# Antibody Fv design against a gammaproteobacterial heme-binding protein

The target is a heme-binding protein from Gammaproteobacteria: MKQKSVITLDDAHAILDAAQKEAESQGWNVAIAVVDDGGHLVALRRLDGCAPMGSYVATEKARSAALGGKETQAFEDMINGGRAAFLSVPELKATMTGGVPVMVDGQLAGAVGVSGVKPDQDAQTAKAGVASVTG

The starting Fv, with heavy (HC) and light (LC) chains each numbered sequentially: VH: EVQLVESGGGLVQPGGSLRLSCAASGFTLSDFVMHWVRQAPGKGLEWVARINTLLGFIRYADSVKGRFTISADTSKNTAYLQMNSLRAEDTAVYYCARNLEVDDEEIPALAYWGQGTLVTVSS VL: DIQMTQSPSSLSASVGDRVTITCRASQDIKLLFENQLAWYQQKPGKAPKLLIYWADSLHSGVPSRFSGSGSGTDFTLTISSLQPEDFATYYCQQTYSAVQTFGQGTKVEIK

This is the structural model for those sequences.
Amino acid sequence: MKQKSVITLDDAHAILDAAQKEAESQGWNVAIAVVDDGGHLVALRRLDGCAPMGSYVATEKARSAALGGKETQAFEDMINGGRAAFLSVPELKATMTGGVPVMVDGQLAGAVGVSGVKPDQDAQTAKAGVASVTG
Amino acid sequence: EVQLVESGGGLVQPGGSLRLSCAASGFTLSDFVMHWVRQAPGKGLEWVARINTLLGFIRYADSVKGRFTISADTSKNTAYLQMNSLRAEDTAVYYCARNLEVDDEEIPALAYWGQGTLVTVSS
Amino acid sequence: DIQMTQSPSSLSASVGDRVTITCRASQDIKLLFENQLAWYQQKPGKAPKLLIYWADSLHSGVPSRFSGSGSGTDFTLTISSLQPEDFATYYCQQTYSAVQTFGQGTKVEIK
Repeated sequence: MKQKSVITLDDAHAILDAAQKEAESQGWNVAIAVVDDGGHLVALRRLDGCAPMGSYVATEKARSAALGGKETQAFEDMINGGRAAFLSVPELKATMTGGVPVMVDGQLAGAVGVSGVKPDQDAQTAKAGVASVTG
Repeated sequence: EVQLVESGGGLVQPGGSLRLSCAASGFTLSDFVMHWVRQAPGKGLEWVARINTLLGFIRYADSVKGRFTISADTSKNTAYLQMNSLRAEDTAVYYCARNLEVDDEEIPALAYWGQGTLVTVSS
Repeated sequence: DIQMTQSPSSLSASVGDRVTITCRASQDIKLLFENQLAWYQQKPGKAPKLLIYWADSLHSGVPSRFSGSGSGTDFTLTISSLQPEDFATYYCQQTYSAVQTFGQGTKVEIK
């Protein structure tokens, strides 16, 4: 068996804190989800002013980033570029910008999903969270 | 047969504007993604912009963002590149190109190209 | 933006030679199962011609002496036996991002 880093609950809290701080500094009301390397939810934080659907969309963006191994923007861009076959990929249910994988030593450790503002702002918030645990 | 014909190139002063046209035949423009790619004299290829008119999906290279606008007129089966605030470094041959289709799937590789139109930006 | 780096910038070869050109992406450009990498050939005064898409899929009408390989960040175009019509400049392109980029090109010249 190979060893790899995986997200702990403490890592998830660090991610949530950093992403929340970024969102608050910008005036963005978002939901932030952290999943493990299997795409299973570890922690979720919905800031006041974010619609309830944001909790579910952020979670599925995080799951899609973990299972796809890439930022969800890549799937969105491919679909919008005409590759409609990606709509049929099982388990990629939120192929919308705002999901960002946590990569450690070239391996997937977990992922972050953010929803509630514009696509690029969701991704910026997620990346701020990822940076707190990857350097 | 698929054909792309660029027009509208020429000599223009810095700060000026020019509109390039890409007349398409052999396919319906709105069914595909159209691109502009440029090549400065003696230099390599530089991707400029893309448009999917069906989905309203448009992207620009950072070097032209805010100055260039890609558009299409589906009734004329023609794509356009409006170039404003032109600079000497915009001097290039401008190609329009269309993405590839394999087995009814669109792939972002550029399978069809026009022959290019030269834009020269100089005093 | 994803940077695409080709090597070498130029090479000299004879008819019949095996030629390899490399392309490195600044990030992993494999999306699920497909490497989002294309190769083009361009002759002086002509528009580019698509050779390969998905890193290793030969475009219709391209001779079988052209092949592509690689995955993730490192890719190779191979010409198994160089022909007179193959002296040209070759470009790789990442097709992963909506904002696409080309490598700087590799000129293949007669030795």

All structures and binding effects here are predictions from computer-generated interfaces, not measurements.

1. The replacement is LC Asp28→Ala, and predicted binding worsens greatly. In the starting design, LC Asp28 lies against target Lys70 and forms a salt bridge with it. Alanine has no charge to offer, and the mutant cannot be placed reliably on the target, which suggests that the charge pair helps anchor CDR-L1.

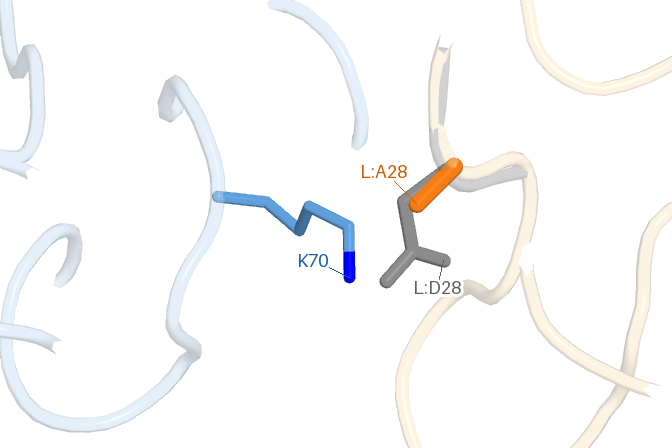
LC Asp28→Ala laid onto the earlier design's pose, with the old side chain in gray, the new one in orange and target Lys70 in blue. Only one of the repeated predictions is pictured each time, with dashes for its possible hydrogen bonds; only those that persist from model to model count as bonds in the text.

2. When LC Leu32→Phe is present, the binder's hold is expected to loosen. The leucine sits against a hydrophobic patch made of target Phe75, Val89 and Leu92. No dependable binding mode emerges with phenylalanine, possibly because its rigid ring, though also nonpolar, is too bulky for this patch.

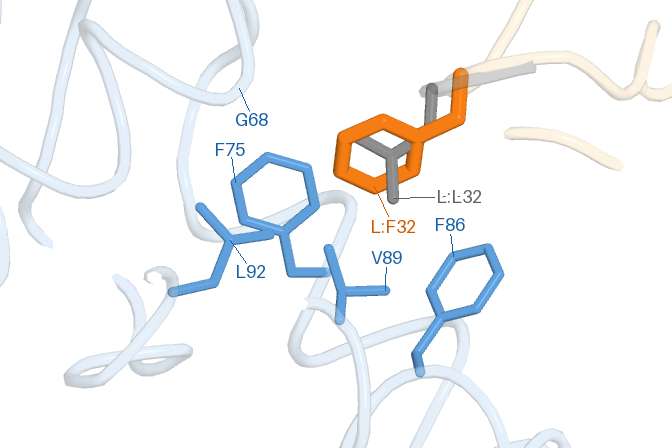
LC Leu32→Phe with target Phe75, Phe86, Val89 and Leu92.

3. The mutant HC Val33→Thr + HC Asn52→Met + HC Pro108→Val + LC Ala98→Val is predicted to be a worse binder than the running best. HC Val33, HC Pro108 and LC Ala98 originally touch target Gly81, Met78 and Asp77, respectively, while HC Asn52 hydrogen-bonds to the backbone of target Asn80. Methionine lacks the amide for that bond, but the mutant's placement is uncertain and no single replacement can be blamed.

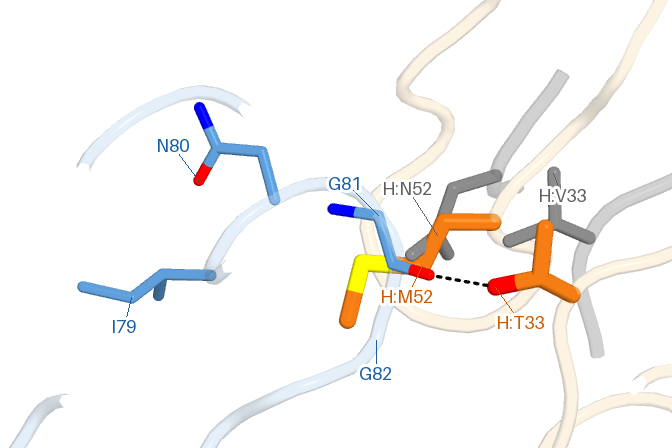
HC Val33→Thr + HC Asn52→Met with target Ile79, Asn80, Gly81 and Gly82.

4. LC Tyr96→Asp leaves predicted affinity about where it is. The tyrosine's packing against target Lys70 and Ala74 gives way to a salt bridge with that lysine. Elsewhere, HC Arg50 and HC Asn99 gain hydrogen bonds to the target backbone, while HC Leu55 and HC Phe57 lose some packing. The gains and losses seem to cancel, and the starting design remains the running best.

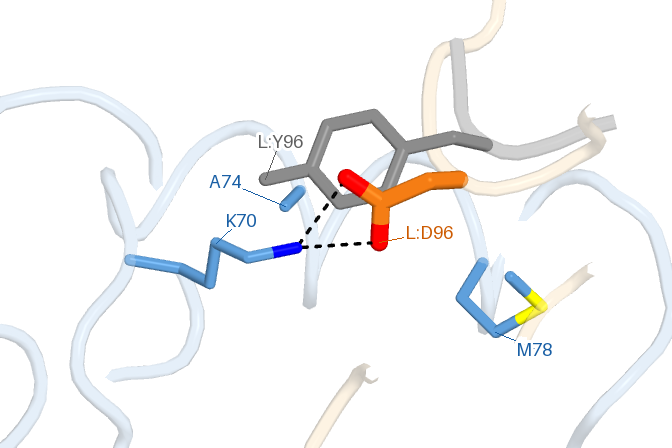
LC Tyr96→Asp with target Lys70, Ala74 and Met78.

5. With LC Leu32→Trp in place, the binder is predicted to fall far short of the running best. Where leucine fits against target Phe75, Val89 and Leu92, tryptophan yields no trustworthy complex. The penalty grows from phenylalanine to tryptophan, which points to a size limit at this position.

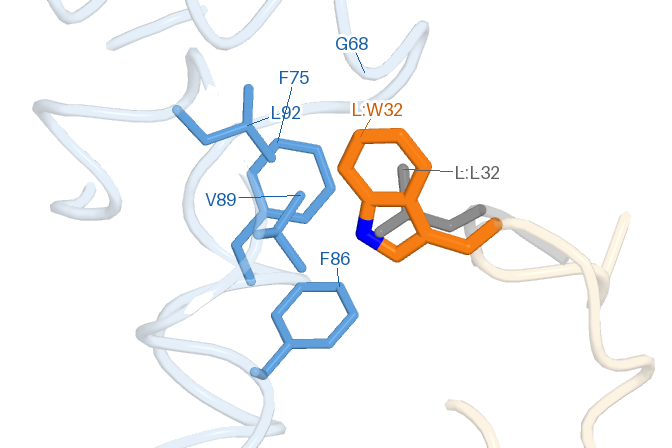
LC Leu32→Trp with target Phe75, Phe86, Val89 and Leu92.

6. The modelled interface for LC Gln36→Asn is likely better than that of the running best. Glutamine rests against target Met78, whereas asparagine, one methylene shorter, only grazes it. HC Val33 also loses contact with target Gly81, and LC Leu32 with target Leu92. These losses do not explain the gain, although a shorter side chain may ease crowding around the methionine. This mutant becomes the running best.

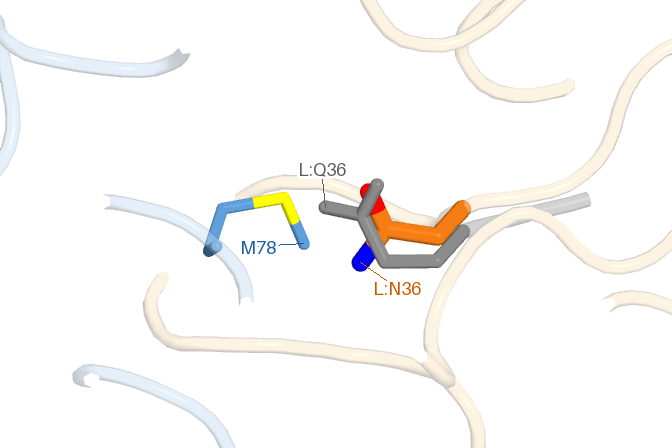
LC Gln36→Asn with target Met78.

7. The replacement is LC Tyr96→Lys, and predicted binding worsens. The ring's packing against target Lys70 and Ala74 dwindles to glancing contacts with these and with target Asp77 and Met78. Since aspartate is tolerated here, losing the ring is probably not the whole cause. A positive charge beside target Lys70 may be repelled where a negative one compensates.

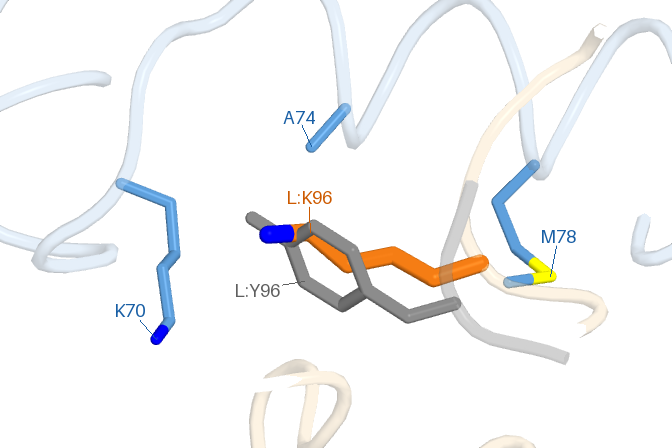
LC Tyr96→Lys with target Lys70, Ala74 and Met78.

8. When HC Leu54→Lys + LC Tyr96→Phe are present, the binder's hold is expected to tighten. Phenylalanine keeps the ring against target Lys70 and Ala74, so the hydroxyl appears dispensable. Neither side chain at HC position 54 touches the target consistently. HC Val33 regains target Gly81, while HC Glu105 loses its packing against target Arg83. The two replacements cannot be credited separately, and both are carried forward.

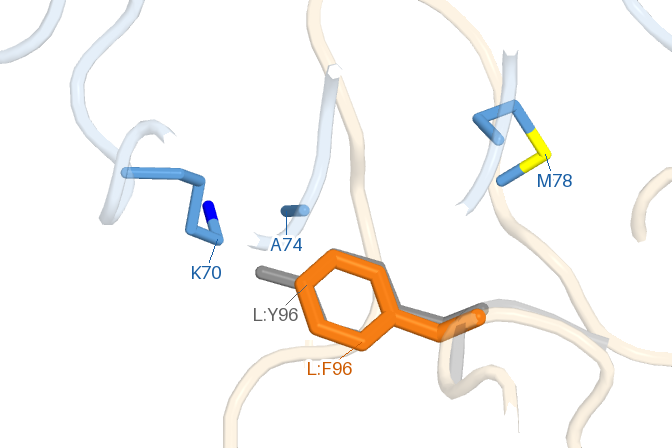
LC Tyr96→Phe with target Lys70, Ala74 and Met78.

9. The mutant HC Phe57→Tyr + HC Ile58→Thr + HC Glu105→Ile + LC Asn36→Glu is predicted to be a much worse binder than the running best. HC Phe57 spans target Asp77, Asn80 and Gly81, of which tyrosine keeps only Asn80. HC position 105 shifts from target Ala85 to Arg83 and loses its charge, and LC Glu36 presses on target Met78. New polar contacts, including a salt bridge from HC Arg59 to target Asp77, do not compensate. Renewed crowding at the methionine is one possible cause among several.

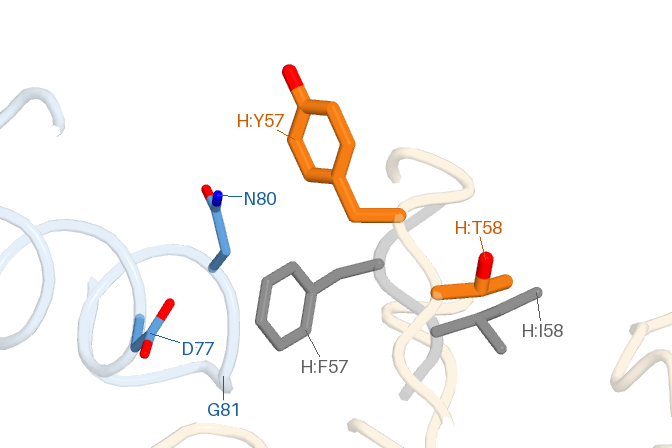
HC Phe57→Tyr + HC Ile58→Thr with target Asp77, Asn80 and Gly81.

10. HC Phe57→Asp + HC Ile58→Thr + HC Leu110→Asp + LC His59→Gln improves predicted affinity. HC Asp57 retains only the contact with target Asn80, and the other three positions have no lasting target contact before or after. HC Arg59 gains a salt bridge to target Asp77, HC Arg50 moves its hydrogen bond from the backbone of target Gly81 to that of Asp77, and HC Asn99 takes over at Gly81. Removing the ring may favor this polar network, but the same bonds appear in mutant 9, so they cannot alone account for the result. All four replacements enter the running best.

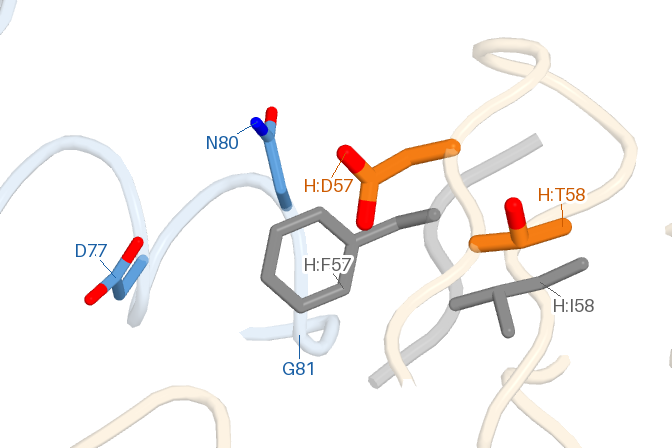
HC Phe57→Asp + HC Ile58→Thr with target Asp77, Asn80 and Gly81.

11. With HC Asp57→Ser + HC Glu106→Asp + LC Leu31→Phe + LC Glu34→Asp in place, the binder is predicted to trail the running best by a wide margin. Beforehand, LC Leu31 nestles among target Lys70, Ala74, Phe75, Met78 and Phe86, LC Glu34 pairs with target Arg83, and the two HC residues touch target Asn80 and Gly82. The mutant has no reliable bound structure. A ring may overfill the leucine's site, or the shorter acids may fail to reach their partners.

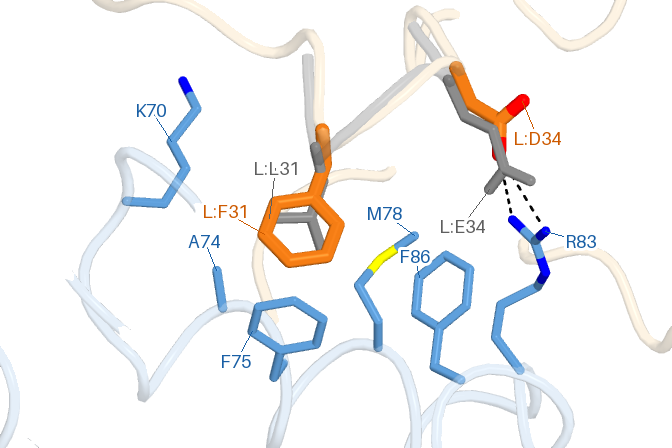
LC Leu31→Phe + LC Glu34→Asp with target Lys70, Ala74, Phe75, Met78, Arg83 and Phe86.

12. The modelled interface for LC Lys30→Gly + LC Leu31→Tyr is likely far worse than that of the running best. The backbone hydrogen bond from LC position 30 to target Lys70 disappears. Tyrosine keeps most of the leucine's partners but leaves target Ala74 and bonds to the backbone of target Gly68. LC Asp28 and LC Leu32 lose packing against target Lys70 and Phe75, respectively, suggesting that the larger ring, the flexible glycine or both unsettle CDR-L1.

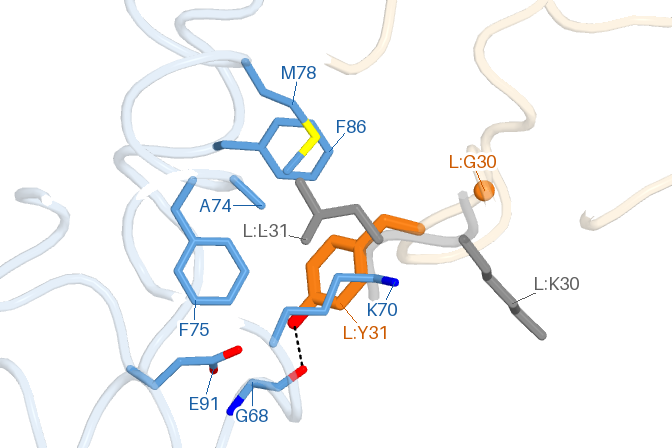
LC Lys30→Gly + LC Leu31→Tyr with target Gly68, Lys70, Ala74, Phe75, Met78 and Phe86.

13. The replacements are LC Leu31→His + LC Asn36→Val, and predicted binding worsens sharply. Histidine gains a hydrogen bond to the backbone of target Ala74, but both it and LC Asp28 stop packing against target Lys70. Valine makes firm contact with target Met78, which asparagine only brushes. A polar ring in a largely hydrophobic site may be costly, as may crowding of the methionine.

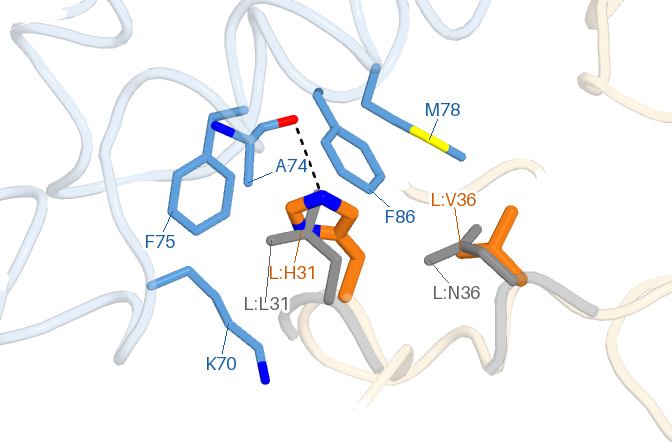
LC Leu31→His + LC Asn36→Val with target Lys70, Ala74, Phe75, Met78 and Phe86.

14. When LC Asp28→Trp is present, the binder's hold is expected to loosen. The salt bridge and packing with target Lys70 shrink to a marginal contact, and the backbone of LC Lys30 loses its hydrogen bond to the same residue. Together with the alanine mutant, this suggests that the position needs its negative charge and that bulk is no substitute.

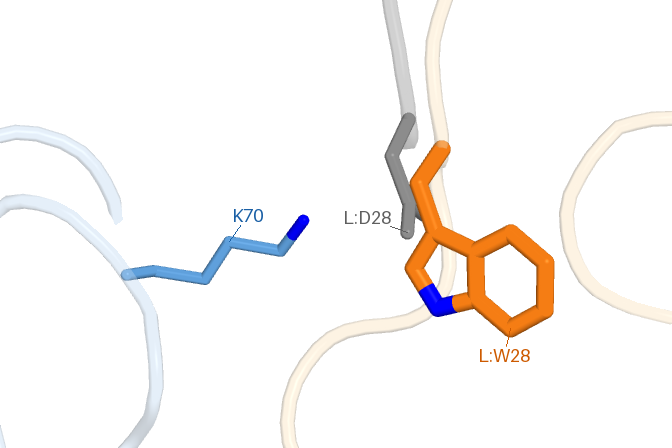
LC Asp28→Trp with target Lys70.

15. The mutant HC Pro108→Val + LC Ala98→Gly is predicted to be about as good a binder as the running best. Valine keeps the proline's contact with target Met78 and exchanges target Arg83 for Gly81. Glycine trades packing against target Asp77 for a hydrogen bond from its own backbone, and HC Asp57 gains one to target Asn80. The exchanges appear to balance, and neither replacement is kept.

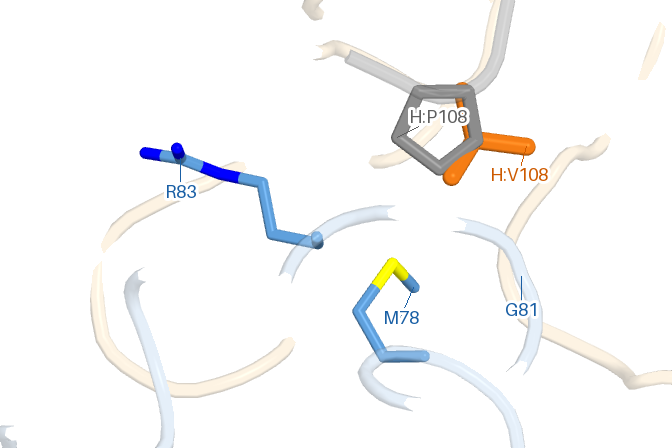
HC Pro108→Val with target Met78, Gly81 and Arg83.

16. HC Asp57→Tyr + HC Asp103→Glu + HC Pro108→Leu + LC Lys30→Tyr greatly weakens predicted affinity. HC Tyr57 still touches target Asn80, LC Tyr30 keeps its backbone bond to target Lys70, and HC position 103 remains without a stable contact. HC Leu108, however, leaves target Met78 and Arg83 for Gly81, and HC Leu55 loses target Asn80. Valine retains the methionine contact in mutant 15, so its loss here is a plausible but unproven contributor.

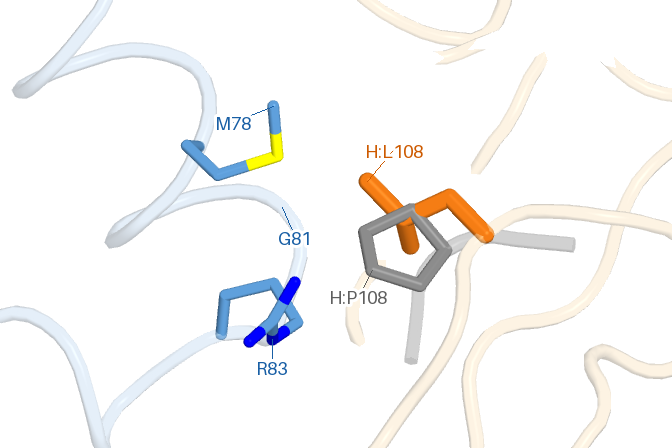
HC Pro108→Leu with target Met78, Gly81 and Arg83.

17. With HC Asp103→Glu + HC Glu105→Ile + LC Asn36→Gln + LC Gln100→Tyr in place, the binder is predicted to perform far below the running best. HC Glu105 forms a salt bridge with target Arg83, which isoleucine scarcely reaches, and LC Gln36 again leans on target Met78. HC Glu103 has no regular target contact, and LC Tyr100 only skims target Gly81. The lost charge pair and the reversal of mutant 6 are the likeliest causes.

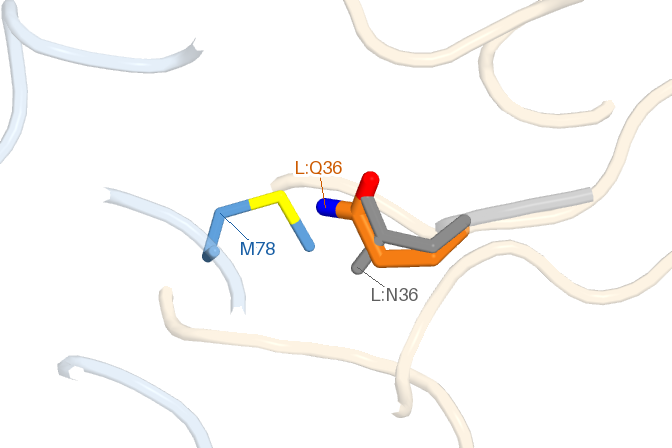
LC Asn36→Gln with target Met78.

The overall best is mutant 10, which differs from the start by HC Leu54→Lys + HC Phe57→Asp + HC Ile58→Thr + HC Leu110→Asp + LC Gln36→Asn + LC His59→Gln + LC Tyr96→Phe. It is predicted to bind far better than the starting design, with moderate confidence in the modelled interface.

Its sequence: VH: EVQLVESGGGLVQPGGSLRLSCAASGFTLSDFVMHWVRQAPGKGLEWVARINTKLGDTRYADSVKGRFTISADTSKNTAYLQMNSLRAEDTAVYYCARNLEVDDEEIPADAYWGQGTLVTVSS VL: DIQMTQSPSSLSASVGDRVTITCRASQDIKLLFENNLAWYQQKPGKAPKLLIYWADSLQSGVPSRFSGSGSGTDFTLTISSLQPEDFATYYCQQTFSAVQTFGQGTKVEIK

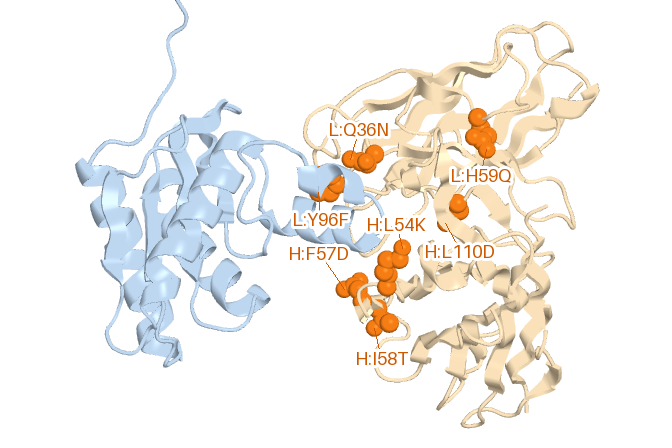
The whole final complex, with the target in pale blue, the binder in pale orange and side chains that differ from the start as orange spheres.

Against this target, the predictions favor a CDR-L1 that combines medium-sized aliphatic side chains with acids. LC Leu31 fits among target Ala74, Phe75, Met78 and Phe86, and LC Leu32 covers target Phe75, Val89 and Leu92. The target's basic residues are met by carboxylates: Lys70 by LC Asp28, and Arg83 by LC Glu34 and HC Glu105. An uncharged aromatic ring suits LC position 96. Around target Met78, the preference is for a short asparagine at LC position 36 and a compact proline or valine at HC position 108. Along target Asp77 to Gly81, the favored design makes polar contacts through HC Arg50, HC Asn52, HC Arg59 and HC Asn99, with a small HC Asp57 alongside, though their separate contributions are untested.

The predictions argue against aromatic rings at LC position 32, removing the acid at LC position 28, lysine at LC position 96 and side chains at LC position 36 that press on target Met78. On the weaker evidence of combined replacements, they also disfavor rings at LC position 31, tyrosine at HC position 57, isoleucine at HC position 105 and leucine at HC position 108.